A helical phenylalanine lies at the centre of the modelled binding site on the target, a polyhydroxyalkanoic acid system protein from Myxococcota. The binder is a nanobody, numbered sequentially rather than by an antibody scheme. Structures and outcomes alike are computed: a prediction, not an assay, settles each comparison.

Target: MKTHKIPHDLDLDLAKLAARKAAEAYGERFAEYNYKANWVRDDRVELSFEVMGKRLDGAMTVKPRQLDLELDVPFMFRPFQSKAISLIEREALSWIEKARKGELS

Starting binder: EVQLVESGGGLVQPGRSLTLSCAASGFTFSTNLMGWYRQAPGKQRELVAAILIELGTYADSVKGRFTISRDNAKNSIYLQMNSLRPEDTALYYCARIVYESETREYPYWGQGTQVTVSS

The two are predicted to dock like this:
């Protein structure tokens, strides 16, 4: 498993709020994939999806100047992993921008 | 029973565009890996594009020209084919892609729709 790092320039408390708002928004968007988000610490959420009877697992850790993304996908879905990382990074940067503009609510 | 019905094929000139459609039934569409294969005369069937959730992957020969998409409400996938070339001429198959093992694909596909790119 490889950690992907996404830089941010937000205050840590604001970065944590942005992550919680994002996780909540994706709960609605991905409900049909049995999306689950479980906050195991104030700064870390564990995520899962189900497709084709297989779990796709990940985690996001909110650090002072970066987000750490971890993905653990079955080998058969490996061709999609870099695409997933790219999409998640684009979404994370979008949420960072929303937070910077005061638009999280 | 799994059914996959392709449409949208035809004869077009090089450089033009076509959109292929595939209606699926007989399985839970949204949670399945779907794709497009093609078979040119004298060649083996090859994967062109695949889509998981909303994430698409492509064969190198079509990257930047073809876009796969899905509409879960309509149980359908699409292949937008731009900048078509004579070498894209093939019978195109919609597929539900399953795996017998971690490394062995076992696709189910329909009858195909013909795309011919010729002057």
């Amino acid at each position: 498993m490889k950690t992907h790092k996404i830089p941010h320039d937000l205050d840590l408390d604001l970065a944590k709020l942005a992550a919680r708002k994002a996780a909540e928004a994706y709960g609605e968007r991905f409900a049909e994939y049995n999306y689950k988000a479980n906050w195991v610490r104030d700064d870390r959420v564990e995520l899962s999806f189900e497709v084709m009877g297989k779990r796709l697992d990940g985690a996001m850790t909110v650090k002072p100047r970066q987000l750490d993304l971890e993905l653990d996908v079955p080998f058969m879905f490996r061709p999609f992993q870099s695409k997933a990382i790219s999409l998640i990074e684009r979404e994370a940067l979008s949420w960072i921008e929303k937070a910077r503009k005061g638009e999280l609510s | 029973e799994v059914q996959l019905v392709e449409s949208g094929g035809g004869l077009v000139q090089p450089g033009r565009s076509l959109t292929l459609s595939c209606a699926a039934s007989g399985f839970t569409f949204s949670t399945n890996l779907m794709g497009w294969y093609r078979q040119a005369p004298g060649k083996q069937r090859e994967l062109v594009a695949a889509i998981l959730i909303e994430l698409g992957t492509y064969a190198d020969s079509v990257k930047g020209r073809f876009t796969i998409s899905r509409d879960n409400a309509k149980n359908s996938i699409y292949l937008q084919m731009n900048s078509l070339r004579p070498e894209d001429t093939a019978l195109y198959y919609c597929a539900r892609i399953v795996y017998e093992s971690e490394t062995r694909e076992y696709p189910y596909w329909g009858q195909g729709t013909q795309v011919t790119v010729s002057s």

That phenylalanine, target F80, initially meets binder L33 from CDR1 and L52, L55 and T57 from CDR2. Binder S30 and E54 make polar contacts with target E32 and R29, respectively, while CDR3 reaches target F75 and M76. Each step edits the running best, and only improvements carry forward.

## Step 1: L33Y

In brief, the prediction for L33Y is much worse. The CDR1 leucine rests against target M52 and F80, whereas the variant cannot be placed reliably. A larger, hydroxyl-bearing ring may not fit this nonpolar space.

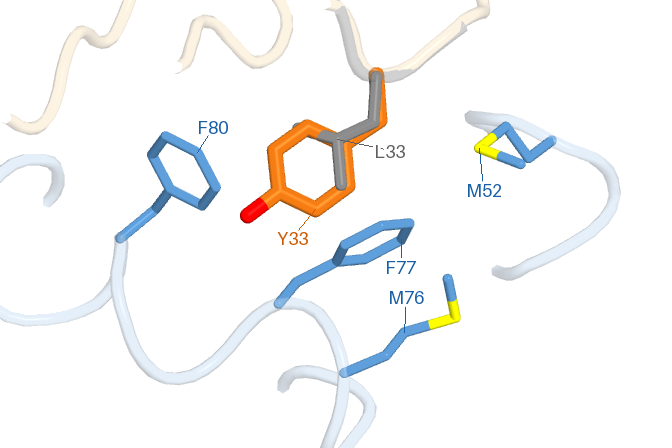
L33Y near target M52, M76, F77 and F80, with the old side chain gray, the new orange and target residues blue. Throughout, dashed lines are the polar contacts of just the one model drawn; the text goes by what most predictions agree on, which may be fewer bonds.

## Step 2: F29V

The F29V variant's modelled interaction gains considerable strength, making it the running best. Neither CDR1 side chain touches the target steadily. Binder T31 loses contacts with target Y33 and M52, and binder I53 with target V51. These losses do not explain the gain; the loop may settle differently.

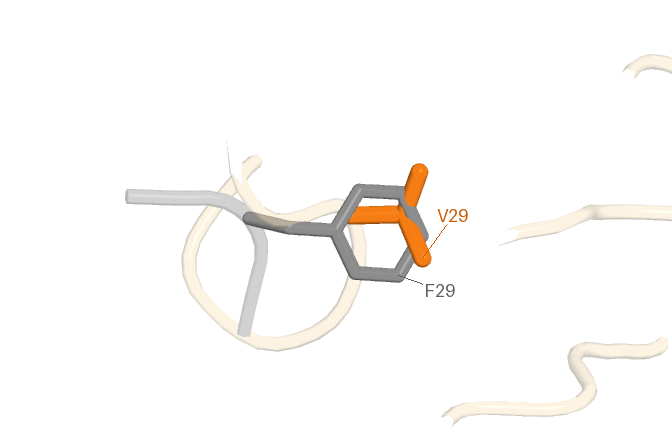
F29V, with no target residue close enough to draw.

## Step 3: G56A, T57I, T103D, E105P

In predicted binding, G56A, T57I, T103D and E105P together are an improvement and carry forward. In CDR2, I57 adds target P79 to its F80 contact, plausibly through greater nonpolar surface, while A56 remains peripheral. In CDR3, D103 settles against target F75, Y99 gains a hydrogen bond to the target M76 backbone, and P105 makes no steady contact. No single edit can be credited.

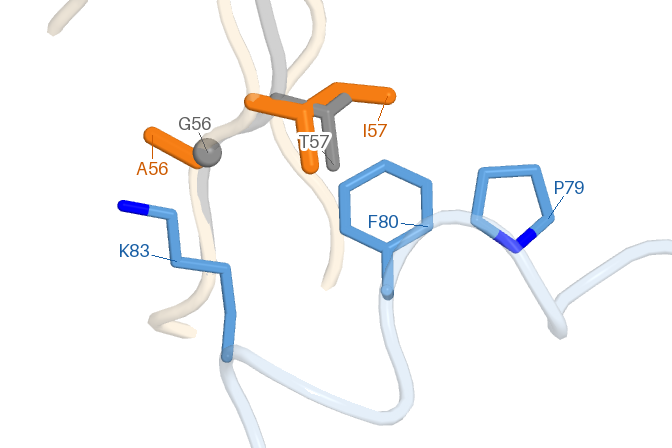
T57I and G56A beside target P79, F80 and K83.

## Step 4: I51V, L52F, Y99M

With I51V, L52F and Y99M, the binder is expected to bind less tightly. Binder V51 remains marginal, and F52 adds target L56 to the leucine's contacts. Binder M99 loses the hydrogen bond and most contact with target M76. That loss or crowding by the new ring could be responsible.

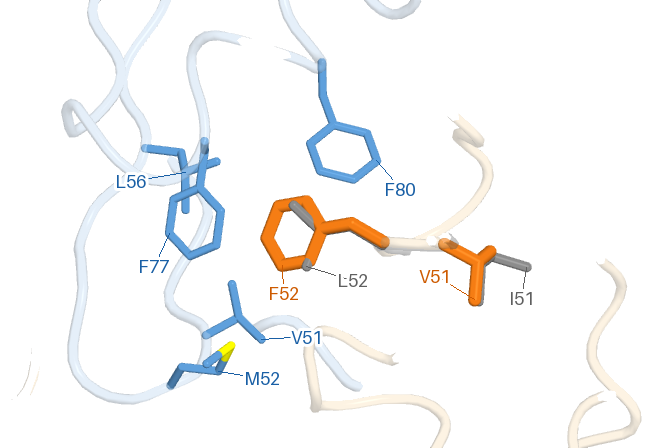
L52F and I51V near target V51, L56, F77 and F80.

## Step 5: I57V

The I57V variant's computed binding is on par with the running best, so I57 stays. The shorter valine keeps target F80 but releases P79, suggesting that the latter contact is dispensable.

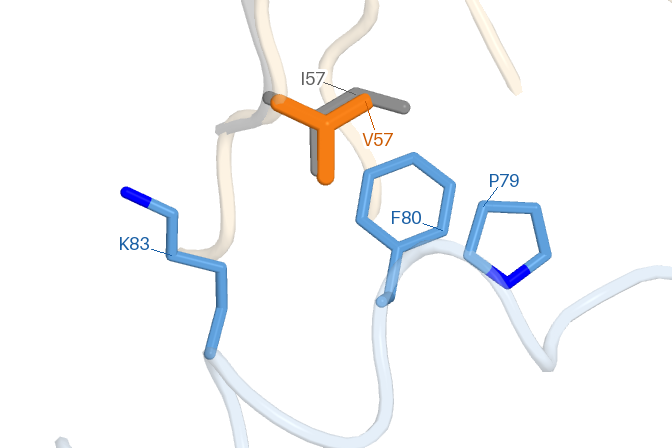
I57V beside target P79, F80 and K83.

## Step 6: S30K, T31W, I53F

For S30K, T31W and I53F, the predicted verdict is far worse. Binder K30 exchanges hydrogen bonds to target E32 and Y33 for an E32 salt bridge, and binder W31 adds target Y33. Binder F53 and E54 both lose target F30, so the new contacts apparently fail to compensate.

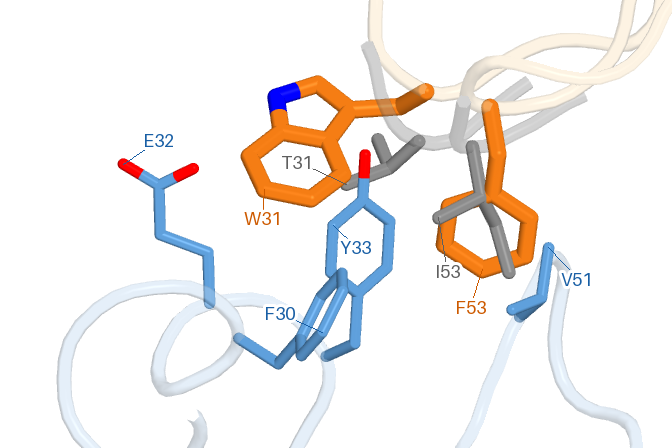
T31W and I53F near target F30, E32, Y33 and V51.

## Step 7: T31D, I57R, Y106L

With T31D, I57R and Y106L, the modelled interaction loses much of its strength. Binder D31 leaves target E32 to hydrogen-bond with the M52 backbone. Binder R57 adds target K83 and a hydrogen bond to the P79 backbone, while binder L106 makes no steady contact. Placing charges beside nonpolar surface may cost more than these bonds return.

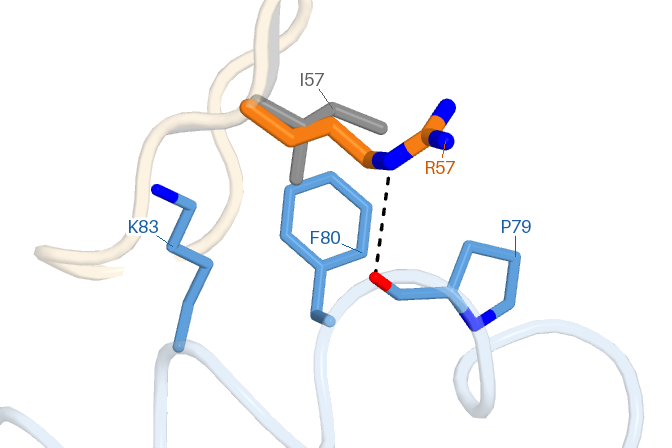
I57R beside target P79, F80 and K83.

## Step 8: I53F

In predicted binding, I53F alone is a large setback. The CDR2 side chain trades target F30 for V51, and binder L52 loses its own contact with target V51. The ring seems to disturb neighbouring packing, which could also account for step 6.

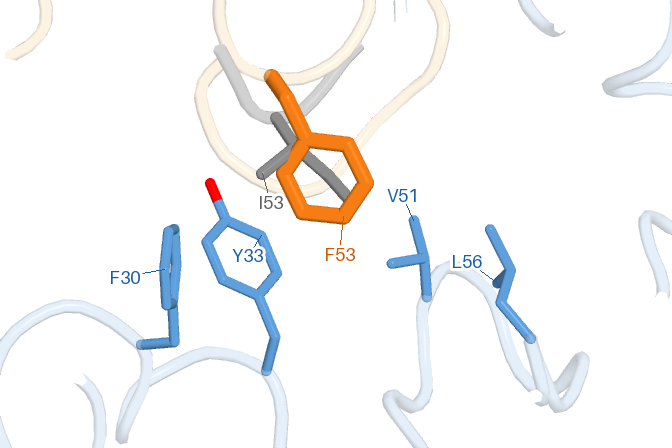
I53F among target F30, Y33, V51 and L56.

## Step 9: A50S, L52E, I53V, Y99W

With A50S, L52E, I53V and Y99W, the binder is expected to bind far less tightly, and no reliable arrangement emerges. The glutamate is one suspect, since it replaces a leucine lying against nonpolar target V51, F77 and F80.

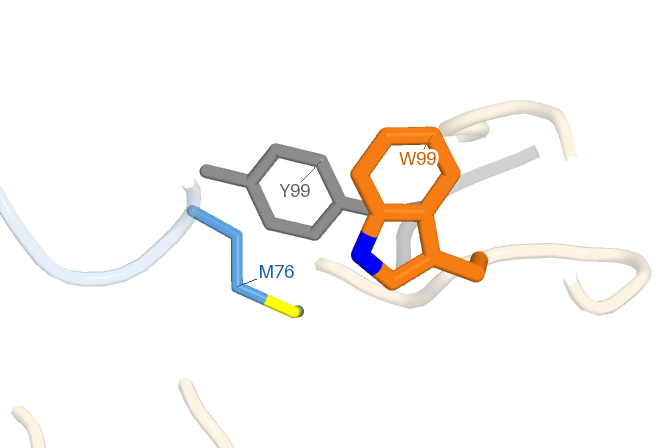
Y99W near target M76, overlaid on the earlier design's pose.

## Step 10: L52K, I53M, I97L, D103Y

The variant with L52K, I53M, I97L and D103Y has much weaker computed binding than the running best. Its placement is too uncertain to assign contacts. Charge again replaces hydrophobic binder L52, although the other CDR2 and CDR3 edits may contribute.

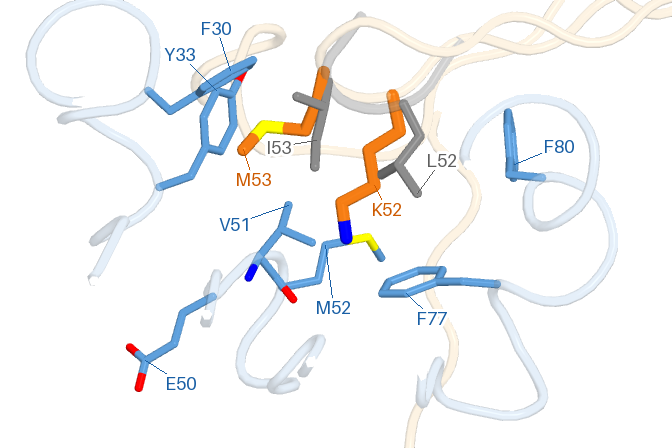
L52K and I53M overlaid on the earlier pose, near target F30, Y33, V51, F77 and F80.

## Step 11: N32L

In a word, the prediction for N32L is worse. Both side chains only graze target M52, so contacts offer no explanation. Asparagine may help shape CDR1.

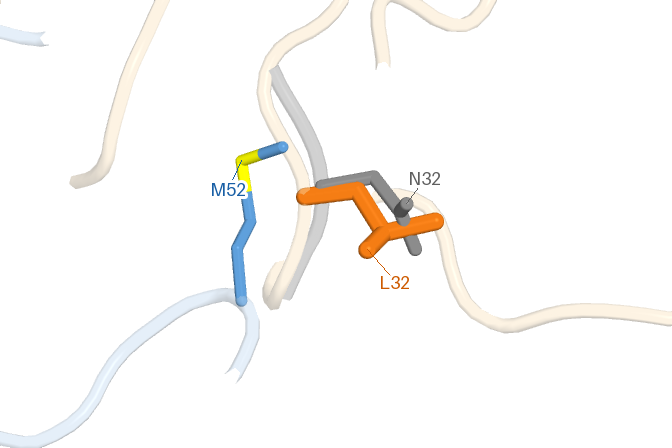
N32L beside target M52.

## Step 12: L52V, I53V, Y99S, E102D

With L52V, I53V, Y99S and E102D, the modelled interaction roughly keeps its strength, and the running best stands. Binder V52 retains only target F80, while binder V53 preserves target F30 and Y33. Target K54 loses its salt bridge to binder position 102 but gains one to D103 and a hydrogen bond from S99, possibly offsetting the losses.

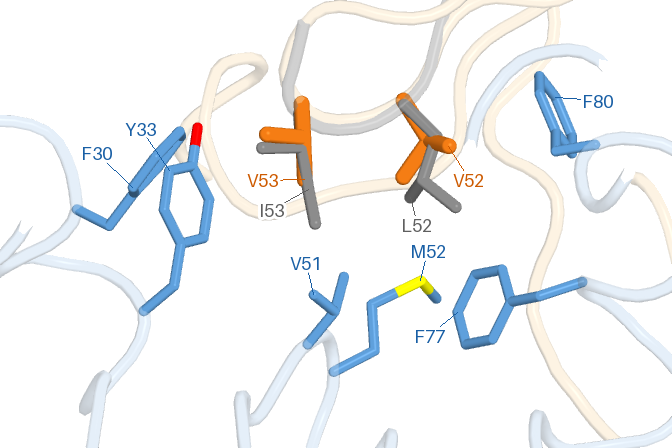
L52V and I53V near target F30, Y33, V51, F77 and F80.

## Step 13: L33I, L52G, L55V, E102D

In predicted binding, L33I, L52G, L55V and E102D mark a steep decline, leaving no dependable placement. The binder leucines surrounding target F80 all change, and glycine removes a side chain entirely, probably dismantling the hydrophobic centre.

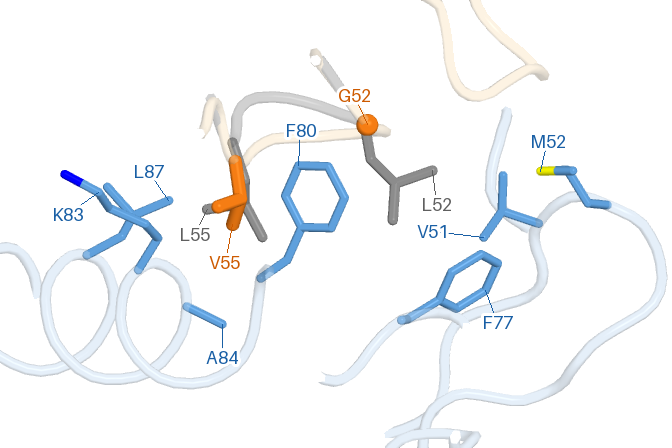
L55V and L52G overlaid on the earlier pose, near target V51, F77, F80, A84 and L87.

## Step 14: S30R

With S30R, the binder is expected to bind less tightly. The CDR1 arginine keeps the backbone hydrogen bond to target Y33 and replaces serine's hydrogen bond to target E32 with a salt bridge. Charge pairing may not repay the cost of ordering a long side chain.

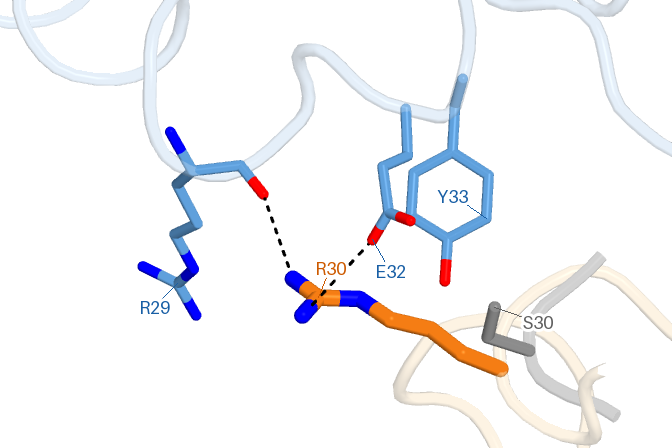
S30R near target R29, E32 and Y33.

## Step 15: I53L, A56G, I97M, D103S

The variant with I53L, A56G, I97M and D103S shows far weaker computed binding. Binder L53 trades target F30 for V51, as phenylalanine does, suggesting that side-chain shape matters here. CDR3 also loses its target F75 contact and M76 hydrogen bond, so the cause is not isolated.

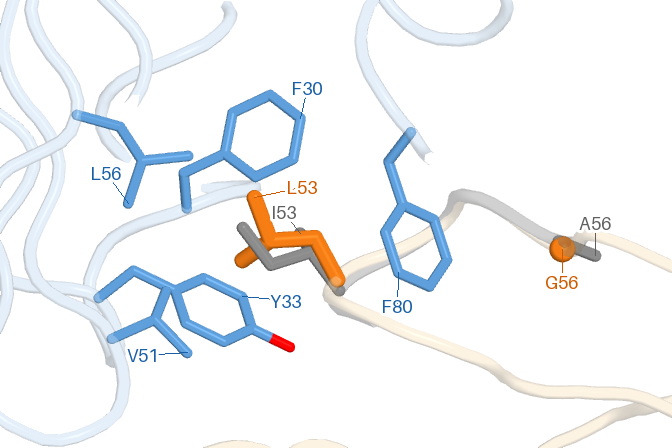
I53L and A56G near target F30, Y33, V51 and F80.

## Step 16: A56G, Y99F, D103G

For A56G, Y99F and D103G, the prediction in a word is better, and this becomes the running best. Lacking the hydroxyl, binder F99 gives up the hydrogen bond but contacts target M52 and F77 as well as M76, a patch suited to a nonpolar ring. Binder G103 releases target F75, and binder G56 stays peripheral; either glycine may also contribute.

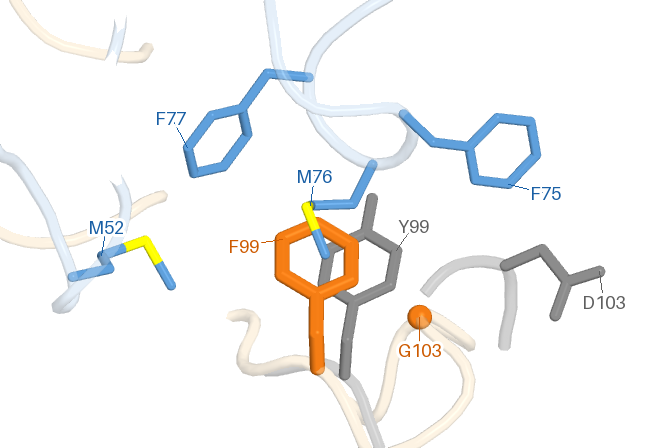
Y99F and D103G near target M52, F75, M76 and F77.

## Step 17: N32S, L33I, I57S, F99Y

With N32S, L33I, I57S and F99Y, the modelled interaction weakens sharply. Binder S32 stays marginal and I33 adds target F77, but binder S57 loses target P79 and binder Y99 loses target M52 and F77. Added polarity against these hydrophobic surfaces is a plausible cause.

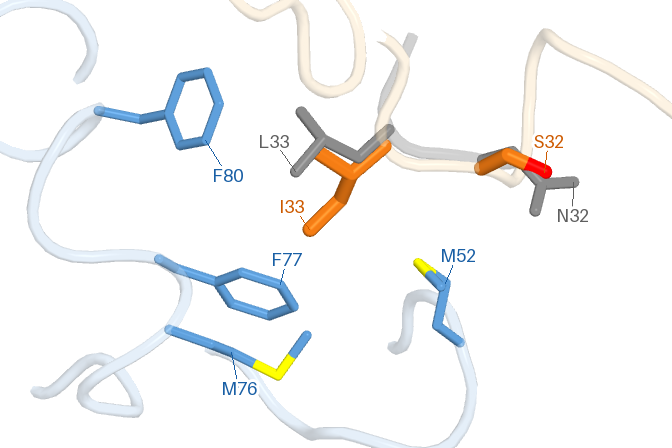
L33I and N32S near target M52, M76, F77 and F80.

## Step 18: I51Y

In predicted binding, I51Y is neither a gain nor a loss, and I51 stays. Both CDR2 residues merely brush target F80, which may explain the tolerance.

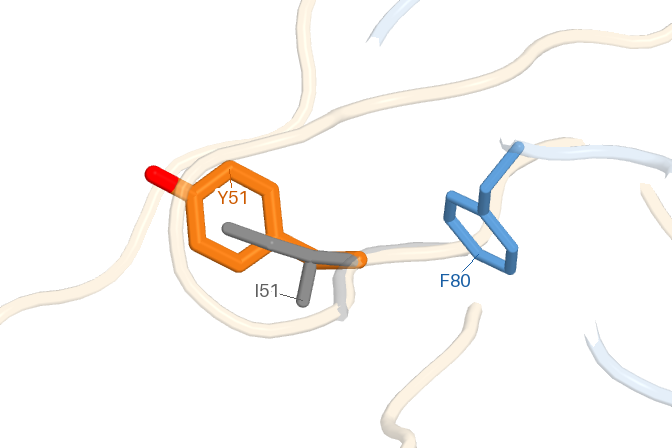
I51Y beside target F80.

## Step 19: S30M, L52Y, L55H, G103S

With S30M, L52Y, L55H and G103S, the binder is expected to bind much less tightly, and its placement is unresolved. Methionine lacks the hydroxyl that serine offers target E32, and polar rings replace leucines beside target F80. Either change could hurt.

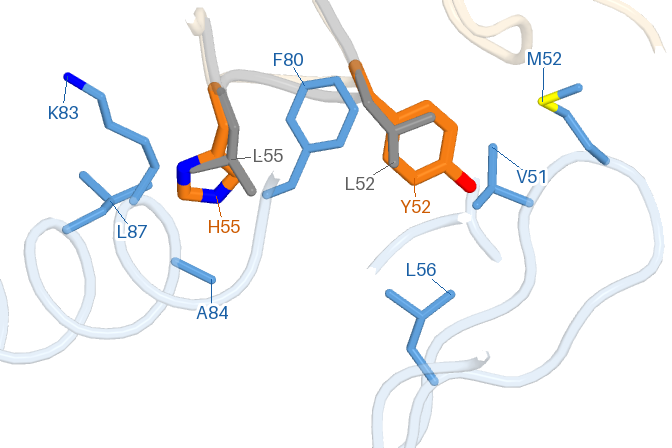
L55H and L52Y overlaid on the earlier pose, near target V51, F80, K83 and L87.

## The resulting design

The overall best comes from step 16 and carries F29V, T57I, Y99F, T103G and E105P relative to the start. It is predicted to bind far better, with a confidently modelled interface.

Final binder: EVQLVESGGGLVQPGRSLTLSCAASGFTVSTNLMGWYRQAPGKQRELVAAILIELGIYADSVKGRFTISRDNAKNSIYLQMNSLRPEDTALYYCARIVFESEGRPYPYWGQGTQVTVSS

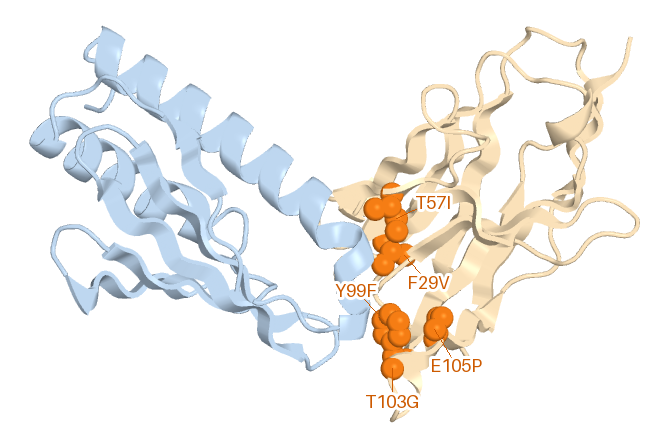
The final complex, with the target pale blue, the binder pale orange and side chains differing from the start as orange spheres.

The predictions favor an aliphatic enclosure for target F80, formed by binder L33, L52, L55 and I57. Valine is tolerated at 57 and, alongside other edits, at 52. Binder position 53 appears to suit β-branched isoleucine or valine, which contact both target F30 and Y33. Binder F99, favored together with glycines at 56 and 103, covers target M52, M76 and F77. Binder V29 is strongly preferred to phenylalanine despite making no steady contact.

At the polar edge, the favored design keeps binder S30 against target E32 and Y33, and binder E54 paired with target R29, although E54 is never varied. The predictions argue against binder edits L33Y, I53F, S30R and N32L individually and, less conclusively because the evidence comes from combined edits, against charge at 52 or 57 and glycine or aromatic rings at 52.